# Antibody Fv design against TnpV

The target is the TnpV protein from Eubacteriales: MELKDTIDLMTSEDYKDRFKAEYYQTKIRYDKLHKMLVKNEAGVLDFTPTVPISKLMEQKRYMGEYLRMLEIRAAIENIDL

Starting Fv, with each chain numbered sequentially: VH: EVKLLESGPGLVQPSQTLSLTCTVSGFSLTGYDVSWVRQPPGKGLEWIAAIRYFGSKEYNSALKSRLSINRDTSKSQVFLKMNSLQTEDTAIYFCTRDLFSFEADYWGPGTMVTVSS VL: DIQMTQSPPSLSASLGDKVTITCQASQDVDVFFAWYQQKPGKAPRQLIRYGRKLVLGTPSRFSGSGSGRDFSFSISNVASEDIASYYCLQDDKGHTFGAGTKLEIK

The two are predicted to dock like this:
């Protein structure tokens, strides 16, 4: 799933679809950040991030915790993710 | 010491639902991803499902319609359900913890599930 | 989605030989690629991740190379404890194991 695939969910009149859009967009961005950090740890990242790696690791942690809260809310509100 | 241990029914009939439990110790489920991998007798490995440390669920696309993964982080348990069992689902089912770093992976010993009449 | 073609399905080697196993992904998987060993009756164990990085505790006679779609795995100086099945895995787009390679010592 790419970000462009979430546009119809994002603009839907159904709040459950807009909730799914937020979740999937955050998850896609989390996965991309995670893969970049993995390549840095493996020593195969082909550019130097401007932001310190420690700050990017913190950002990933916050995004993961946000995703966890969205999954909890989805379970309570009966939204199939 | 990190450990994973699978438990399940052993023998089940076709069309029934498989329920497996992975009980973990030595780490928190909120810090690590856990995956299920199966291996039919005499055959190769097949990745089935995972639950990420933040609770996101991932499924093998060919099996997704029959699968459900869940967890109880307070009991250190990960659950796998597979509906509509067929004889082709006969396999050893492993749970495993993957890592972000270069540390060694950890696997349970596996549990045999036989699907037959 | 991504298919993994692993070759050969089996091979037989003498002690001290070098053996090579290959995997081809149906799509580019960058460096998100690993090699596993499974000894008879045991759970699998990851030996190499990111195409070529040895996991802690993997003997140096094991090596991996490749990126994108074409990957290889070699055991130099094959020893009797290397009797196992070996599997590649891509984890860039889902998770797909190769069909495996059974190594026997003659």
């Amino acid at each position: 799933m790419e970000l462009k695939d979430t546009i119809d969910l994002m603009t839907s009149e159904d709040y459950k679809d807009r909730f799914k859009a937020e979740y999937y967009q955050t998850k896609i961005r989390y996965d991309k950040l995670h893969k970049m950090l993995v390549k840095n740890e493996a020593g195969v990242l082909d550019f130097t991030p401007t932001v310190p790696i420690s700050k990017l690791m913190e950002q990933k942690r916050y995004m993961g915790e946000y995703l966890r809260m969205l999954e909890i809310r989805a379970a309570i509100e009966n939204i199939d993710l | 010491e990190v450990k994973l241990l699978e438990s399940g029914p052993g023998l089940v009939q076709p069309s029934q639902t498989l329920s497996l439990t992975c009980t973990v110790s030595g780490f928190s489920l909120t810090g690590y991803d856990v995956s299920w991998v199966r291996q039919p007798p005499g055959k190769g490995l097949e990745w089935i499902a995972a639950i990420r440390y933040f609770g996101s669920k991932e499924y093998n696309s060919a099996l997704k319609s029959r699968l459900s993964i869940n967890r109880d982080t307070s009991k250190s348990q990960v659950f796998l359900k597979m509906n509509s069992l067929q004889t082709e689902d006969t396999a050893i089912y492993f749970c495993t913890r993957d890592l972000f770093s270069f540390e060694a992976d950890y696997w349970g010993p596996g549990t045999m599930v036989t699907v037959s009449s | 989605d991504i298919q993994m073609t692993q070759s050969p399905p089996s091979l037989s080697a003498s002690l001290g030989d070098k053996v090579t196993i290959t995997c081809q992904a149906s799509q580019d998987v960058d460096v998100f690629f690993a090699w596993y060993q499974q000894k008879p009756g045991k759970a699998p164990r990851q030996l190499i991740r990111y195409g070529r990085k040895l996991v802690l505790g993997t003997p140096s006679r094991f090596s991996g190379s490749g990126s994108g779609r074409d990957f290889s795995f070699s055991i130099s100086n094959v020893a009797s404890e290397d009797i196992a099945s070996y599997y590649c895995l891509q984890d860039d787009k889902g998770h797909t194991f190769g069909a495996g390679t059974k190594l026997e010592i003659k």

All structures and binding outcomes here are computed, and none has been tested by experiment.

## Heavy and light loops together

Q: In trial 1, what does heavy R52Y/G55P/F102Y with light K53I do to the starting design?

A: Predicted binding is weaker, and the model cannot place the variant reliably. In the start, heavy R52 forms a salt bridge with target D31, heavy F102 rests against target E41 and A42, and light K53 hydrogen-bonds to the A42 backbone. Tyrosine cannot supply that salt bridge, and proline may strain CDR-H2, but no mutation is isolated. The start remains the current lead.

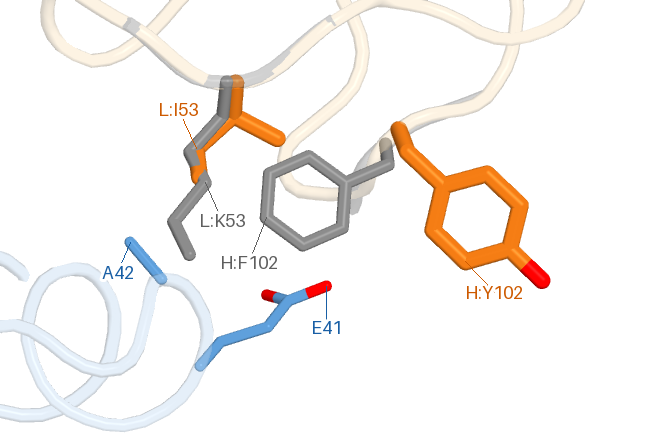
Heavy F102Y and light K53I are overlaid on the earlier pose near target E41 and A42, with old side chains gray, new ones orange and target residues blue. The close-ups each come from a single predicted structure, whose polar contacts are dashed; some don't hold up in repeat predictions, and the text doesn't count them.

Q: Trial 2 makes light Y50M/D92Y, in CDR-L2 and CDR-L3. How does it compare?

A: Predicted binding is about the same, so the start stays. Light M50 keeps the tyrosine's packing on target V38 and A42 and adds K39. Light Y92 trades a salt bridge with target K35 for packing, while its backbone hydrogen bond survives. Heavy Y53 loses target Y30, and heavy F54 loses target R68. Gains and losses may cancel.

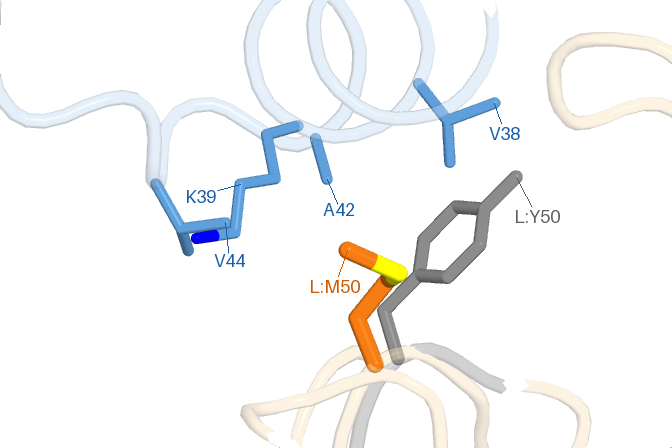
Light Y50M is shown with target V38, K39, A42 and V44.

Q: What follows from heavy T30D/F100Y with light K53Y/D92K in trial 3?

A: The variant is less likely to bind, by the model, and is dropped without a trustworthy pose. Light D92K puts a positive charge where an acid paired with target K35, so repulsion is plausible. The mutations also alter heavy F100, which lies against target H34, and light K53, which holds target A42, so the cause stays open.

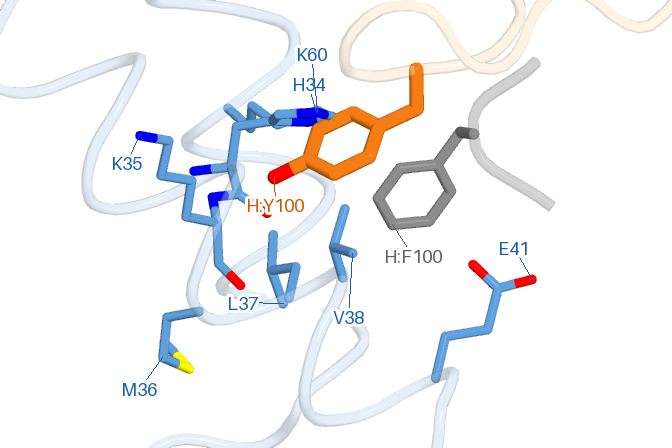
Heavy F100Y is overlaid on the earlier pose among target H34, L37, V38 and E41.

## CDR-L1 and the heavy loops

Q: Trial 4 pairs heavy L99D with light V31I. What is the effect?

A: The pair is expected to enhance affinity and becomes the current lead. In CDR-L1, light V31 packs on target V44, and the longer isoleucine reaches K39 as well. Heavy position 99, in CDR-H3, has no lasting target contact as either residue. The added packing is a reasonable explanation, though the aspartate could act through loop shape.

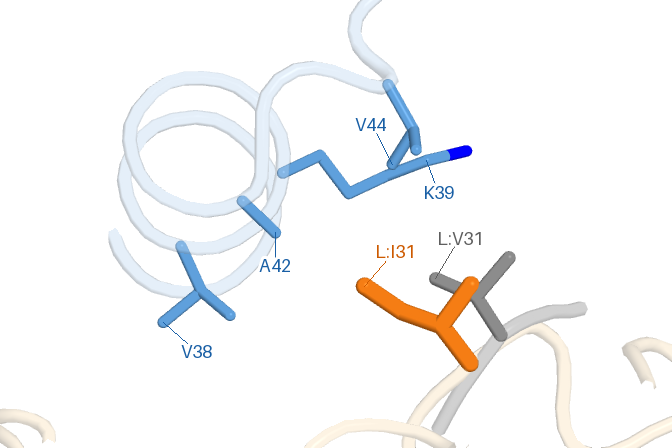
Light V31I is shown beside target V38, K39, A42 and V44.

Q: How does heavy F54R with light F32W fare in trial 5?

A: Predicted binding is much weaker, with no dependable pose, and both mutations are discarded. Heavy F54, in CDR-H2, lies on target Y30 and G64, while light F32 covers target K35, V38 and K39. Arginine may be repelled by nearby target R68, and tryptophan may be too large for the light-chain site.

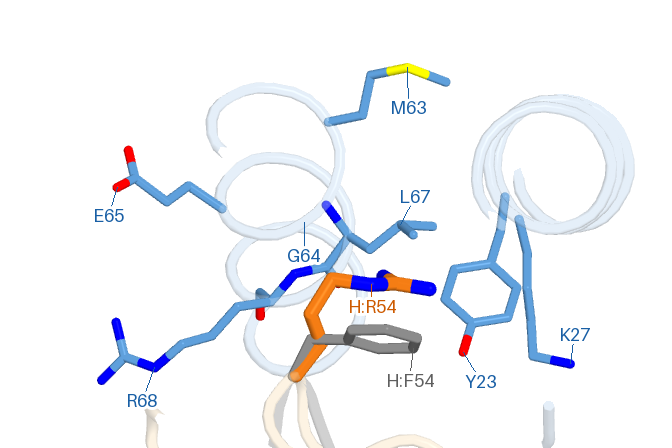
Heavy F54R is overlaid on the earlier pose near target K27, G64, E65, L67 and R68.

Q: Trial 6 makes only heavy F102G, in CDR-H3. What happens?

A: The design is more likely to bind, by the model, and takes over as the current lead. The phenylalanine packs on target E41 and A42, whereas glycine makes no persistent contact. Lost packing does not explain a gain. Perhaps the ring crowds the interface, or glycine lets the loop settle more comfortably.

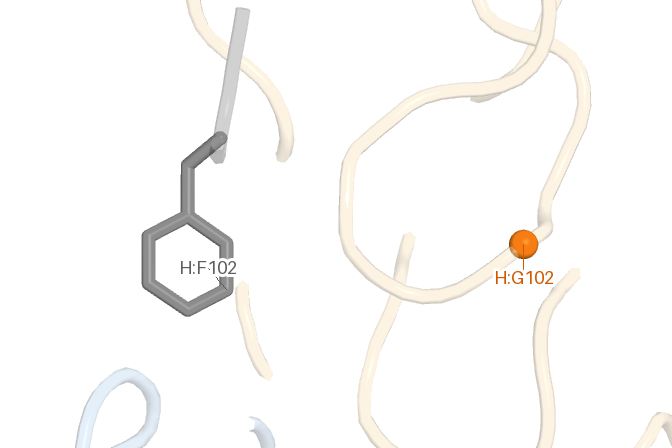
Heavy F102G is shown with the old binder laid onto the new pose and no target residue close enough to draw.

## CDR-H2 and neighboring loops

Q: What does heavy Y53V/F54Y do in trial 7?

A: Predicted binding is much stronger, and both mutations are carried forward. Heavy Y53 only grazes target Y30, K60 and R61, and valine withdraws from them. Heavy Y54 keeps the phenylalanine's contacts with target Y30 and G64, extends to K60, R61 and E65, and hydrogen-bonds to R68 through its backbone.

The loop's other contacts shift too. Heavy R52 now packs on target Y30, and heavy S56 gives up a hydrogen bond to target E71 while gaining packing on L67. Heavy G55 loses its backbone bond to target R68. The smaller valine may make room for a tyrosine whose ring and hydroxyl suit this partly charged surface, but neither mutation is tested alone.

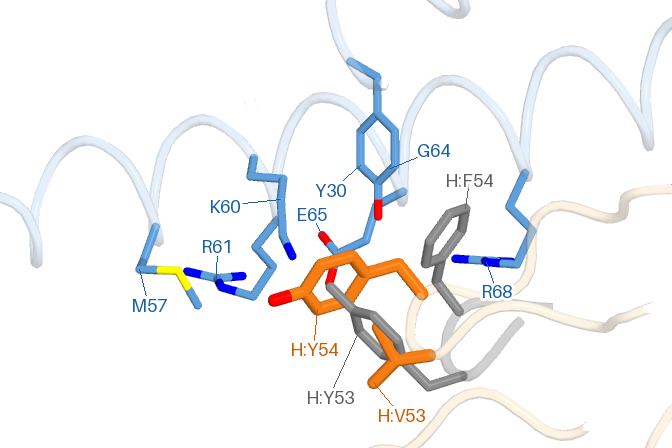
Heavy Y53V/F54Y is shown with target Y30, K60, R61, G64, E65 and R68.

Q: Trial 8 tries heavy Y54M/F100W. How does it compare with the current lead?

A: It is expected to reduce affinity sharply and is set aside. Heavy M54 retains target R61, G64, E65 and R68 but loses Y30 and K60. Heavy W100 packs where phenylalanine does, on target H34, L37, V38, E41 and M57, while the backbone bond to H34 passes to heavy S101. Losing the ring at 54 may be the main cost, though crowding by tryptophan is also possible.

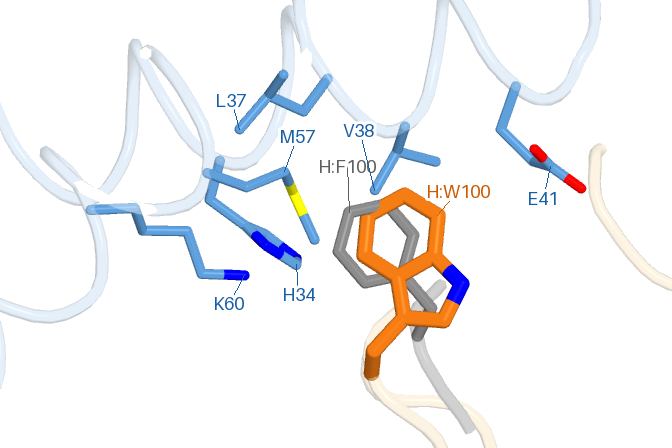
Heavy F100W is shown among target H34, L37, V38, E41 and M57.

Q: What comes of heavy G55R alone in trial 9?

A: Predicted binding falls steeply, so glycine stays. Either residue only brushes target R68 and E71. The notable change is at heavy R52, which loses its salt bridge with target D31 and its packing on Y30. A new hydrogen bond from light Y50 to target E41 does not compensate. Glycine probably permits a CDR-H2 turn that holds heavy R52 in place.

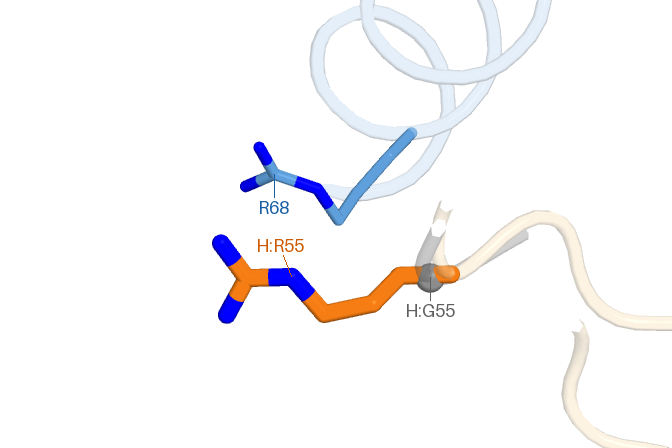
Heavy G55R is shown near target R68.

Q: Trial 10 combines heavy D33G with light R52K. What is the result?

A: Predicted binding is essentially unchanged, and neither is adopted. Heavy position 33, in CDR-H1, has no stable target contact before or after, and light position 52 gives up only a faint touch on target V44. Heavy F100 loses target H34, but heavy S101 takes over the backbone bond and packs on V38, which looks like an even exchange.

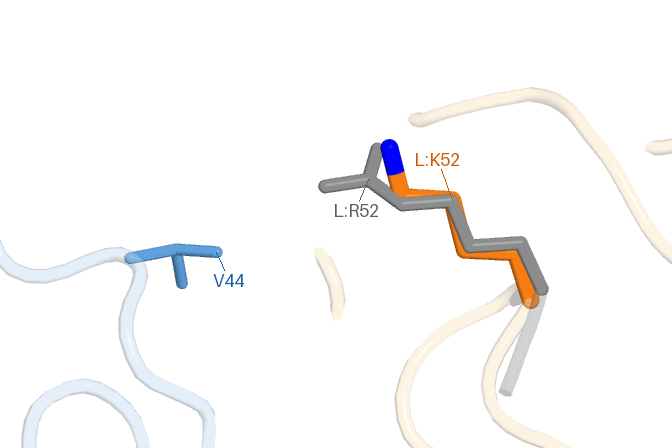
Light R52K is shown near target V44.

Q: How does heavy R52V/F100M perform in trial 11?

A: The model makes it far less likely to bind, and the current lead stands. Valine loses the arginine's contacts with target D31 and Y30. Heavy M100 keeps packing on target H34 and V38 but no longer reaches L37, E41 or M57. Heavy Y54 also loses target K60 and R68. Both heavy-chain anchors appear to loosen, though their shares cannot be separated.

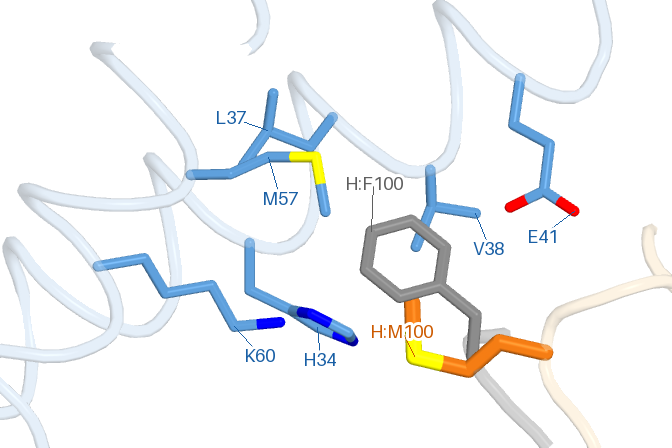
Heavy F100M is shown with target H34, L37, V38, E41 and M57.

## Aromatic and charged positions on both chains

Q: What is the effect of heavy G31D/Y54F/D99L/G102F in trial 12?

A: It is expected to hurt badly, yields no credible pose, and is not kept. Apart from G31D, these mutations restore starting residues that were replaced in earlier gains. Of the mutated positions, only heavy Y54 has steady contacts in the current lead, including target Y30, K60 and R61. Losing its hydroxyl may matter, as may renewed bulk at heavy 102.

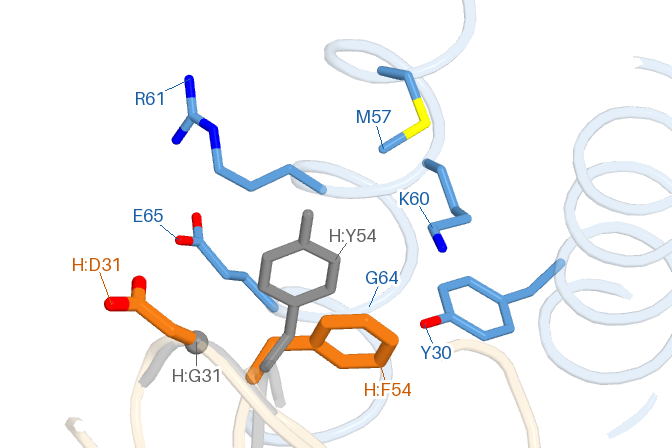
Heavy Y54F and G31D are overlaid on the earlier pose near target Y30, K60, R61, G64 and E65.

Q: Trial 13 makes heavy R52K/Y54D with light D30E/Y50W. How does it fare?

A: Predicted binding is far weaker and the pose is uncertain, so the current lead holds. Heavy R52K and light D30E preserve charge but alter the geometry of salt bridges to target D31 and K39, respectively. Light Y50W enlarges a ring lying on target V38 and A42. Heavy Y54D removes a broad aromatic contact, making it a likely but unproven contributor.

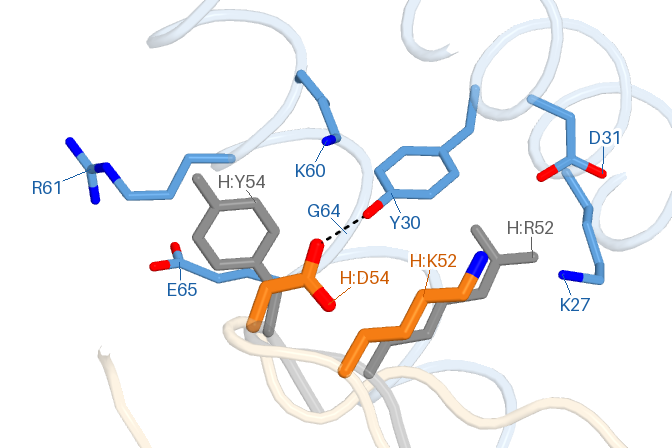
Heavy Y54D and R52K are shown with target K27, Y30, D31, K60 and R61.

Q: What happens with light F32P/D92Y in trial 14?

A: The pair is expected to reduce affinity greatly and is rejected, with no reliable placement. Proline removes the ring covering target K35, V38 and K39 and may distort CDR-L1. Light D92Y forfeits the salt bridge with target K35, but it is tolerated in trial 2 in a different background, so suspicion falls more on F32P.

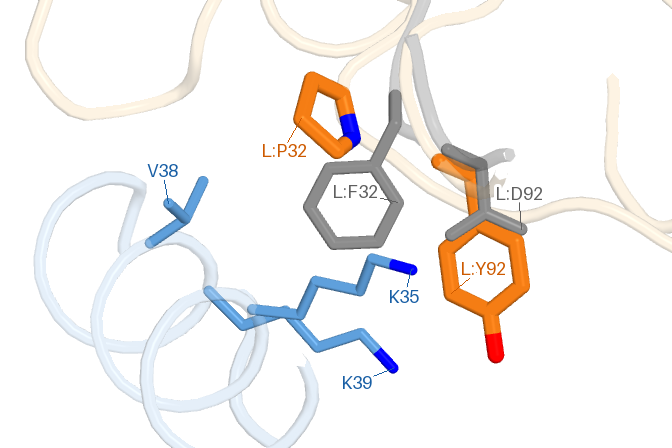
Light F32P/D92Y is shown beside target K35, V38 and K39.

Q: And heavy F100D with light D30L in trial 15?

A: Binding becomes much less likely, by the model, which finds no convincing pose. The current lead is retained. Aspartate would put a charge against target L37, V38 and M57, close to the acidic E41. Leucine cannot form light D30's salt bridge with target K39. Either mismatch could account for the loss.

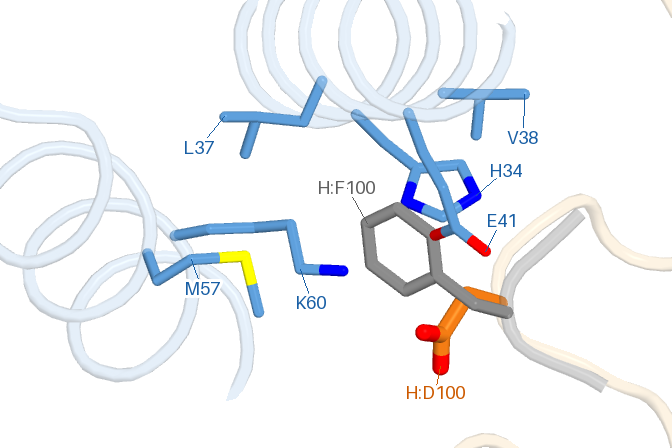
Heavy F100D is overlaid on the earlier pose among target H34, L37, V38, E41 and M57.

## CDR-H2, CDR-H3 and CDR-L2

Q: Trial 16 makes heavy S56Q/E103D/A104P with light R52K. What is the outcome?

A: The set is expected to help, and the whole variant becomes the current lead. Heavy S56 packs on target L67, whereas the longer glutamine hydrogen-bonds to target Y30 and packs on G64. The other new residues make no sustained target contact.

Heavy S101 gains a backbone bond to target H34 and packing on V38, heavy F100 stops packing on H34, and light Y50 reaches target E41. Glutamine offers the most direct explanation, but the CDR-H3 mutations may contribute by shaping that loop.

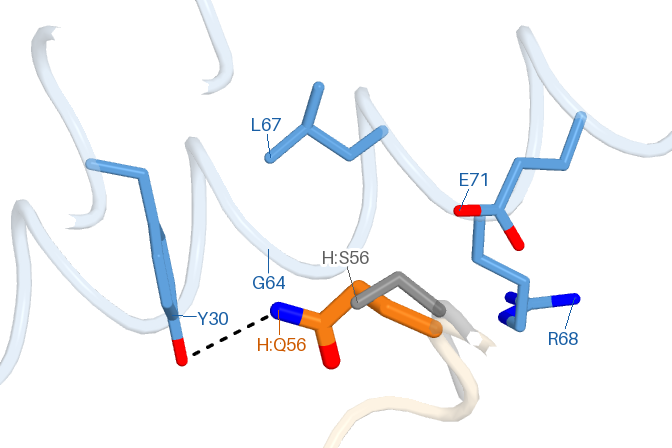
Heavy S56Q is shown with target Y30, G64, L67, R68 and E71.

Q: What does heavy Y54R/F100L/S101L with light Y50S do in trial 17?

A: Predicted binding is much weaker, no pose can be trusted, and the mutations are dropped. The variant strips aromatic rings from contacts with target Y30, L37, V38 and A42, and enlarges heavy S101 beside target V38. Heavy R54 would also face the positive target K60 and R61. Any of these could contribute.

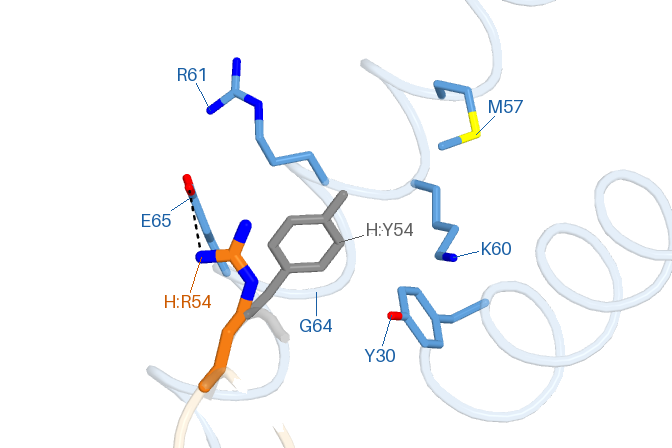
Heavy Y54R is shown with target Y30, M57, K60, R61, G64 and E65.

## What TnpV wants from a binder

The best design overall comes from trial 16, with a confidently modelled interface and much stronger predicted binding than the start. It carries heavy Y53V/F54Y/S56Q/L99D/F102G/E103D/A104P and light V31I/R52K.

Final sequence: VH: EVKLLESGPGLVQPSQTLSLTCTVSGFSLTGYDVSWVRQPPGKGLEWIAAIRVYGQKEYNSALKSRLSINRDTSKSQVFLKMNSLQTEDTAIYFCTRDDFSGDPDYWGPGTMVTVSS VL: DIQMTQSPPSLSASLGDKVTITCQASQDVDIFFAWYQQKPGKAPRQLIRYGKKLVLGTPSRFSGSGSGRDFSFSISNVASEDIASYYCLQDDKGHTFGAGTKLEIK

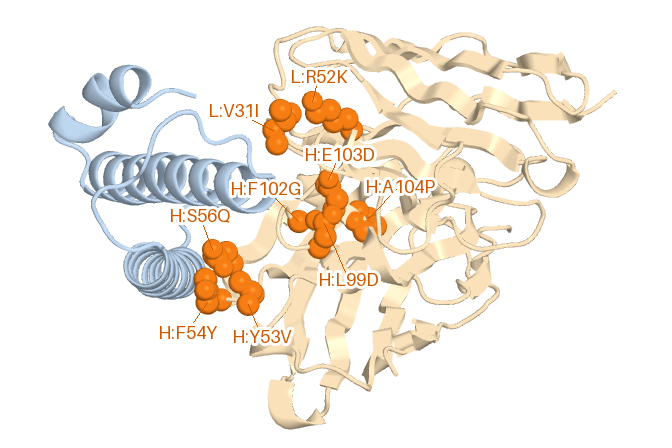
The final complex is shown with the target pale blue, the binder pale orange and side chains that differ from the start as orange spheres.

In CDR-H2, the predictions favor tyrosine at heavy 54 against target Y30, K60, R61 and G64, with valine beside it at 53. They also favor arginine at 52 for target D31, glycine at 55, and glutamine at 56 for target Y30. Heavy K57, E58 and K64 add polar contacts with target E71, K27 and L81, respectively, though they are never varied.

In CDR-H3, the favored arrangement is phenylalanine at heavy 100 on target L37, V38, E41 and M57, serine at 101 bonding through its backbone to target H34, and glycine at 102. On the light chain, I31, F32 and Y50 cover the target surface from K35 to V44, while the acids D30 and D92 pair with target K39 and K35. Light 50 and 92 tolerate methionine and tyrosine together.

The clearest predicted liabilities are arginine at heavy 55 and phenylalanine at heavy 102, each supported by a single-mutation comparison. The predictions also disfavor replacing heavy R52, Y54 or F100, or light D30 or F32, especially with a charge at the aromatic sites, although that evidence comes only from combined mutations.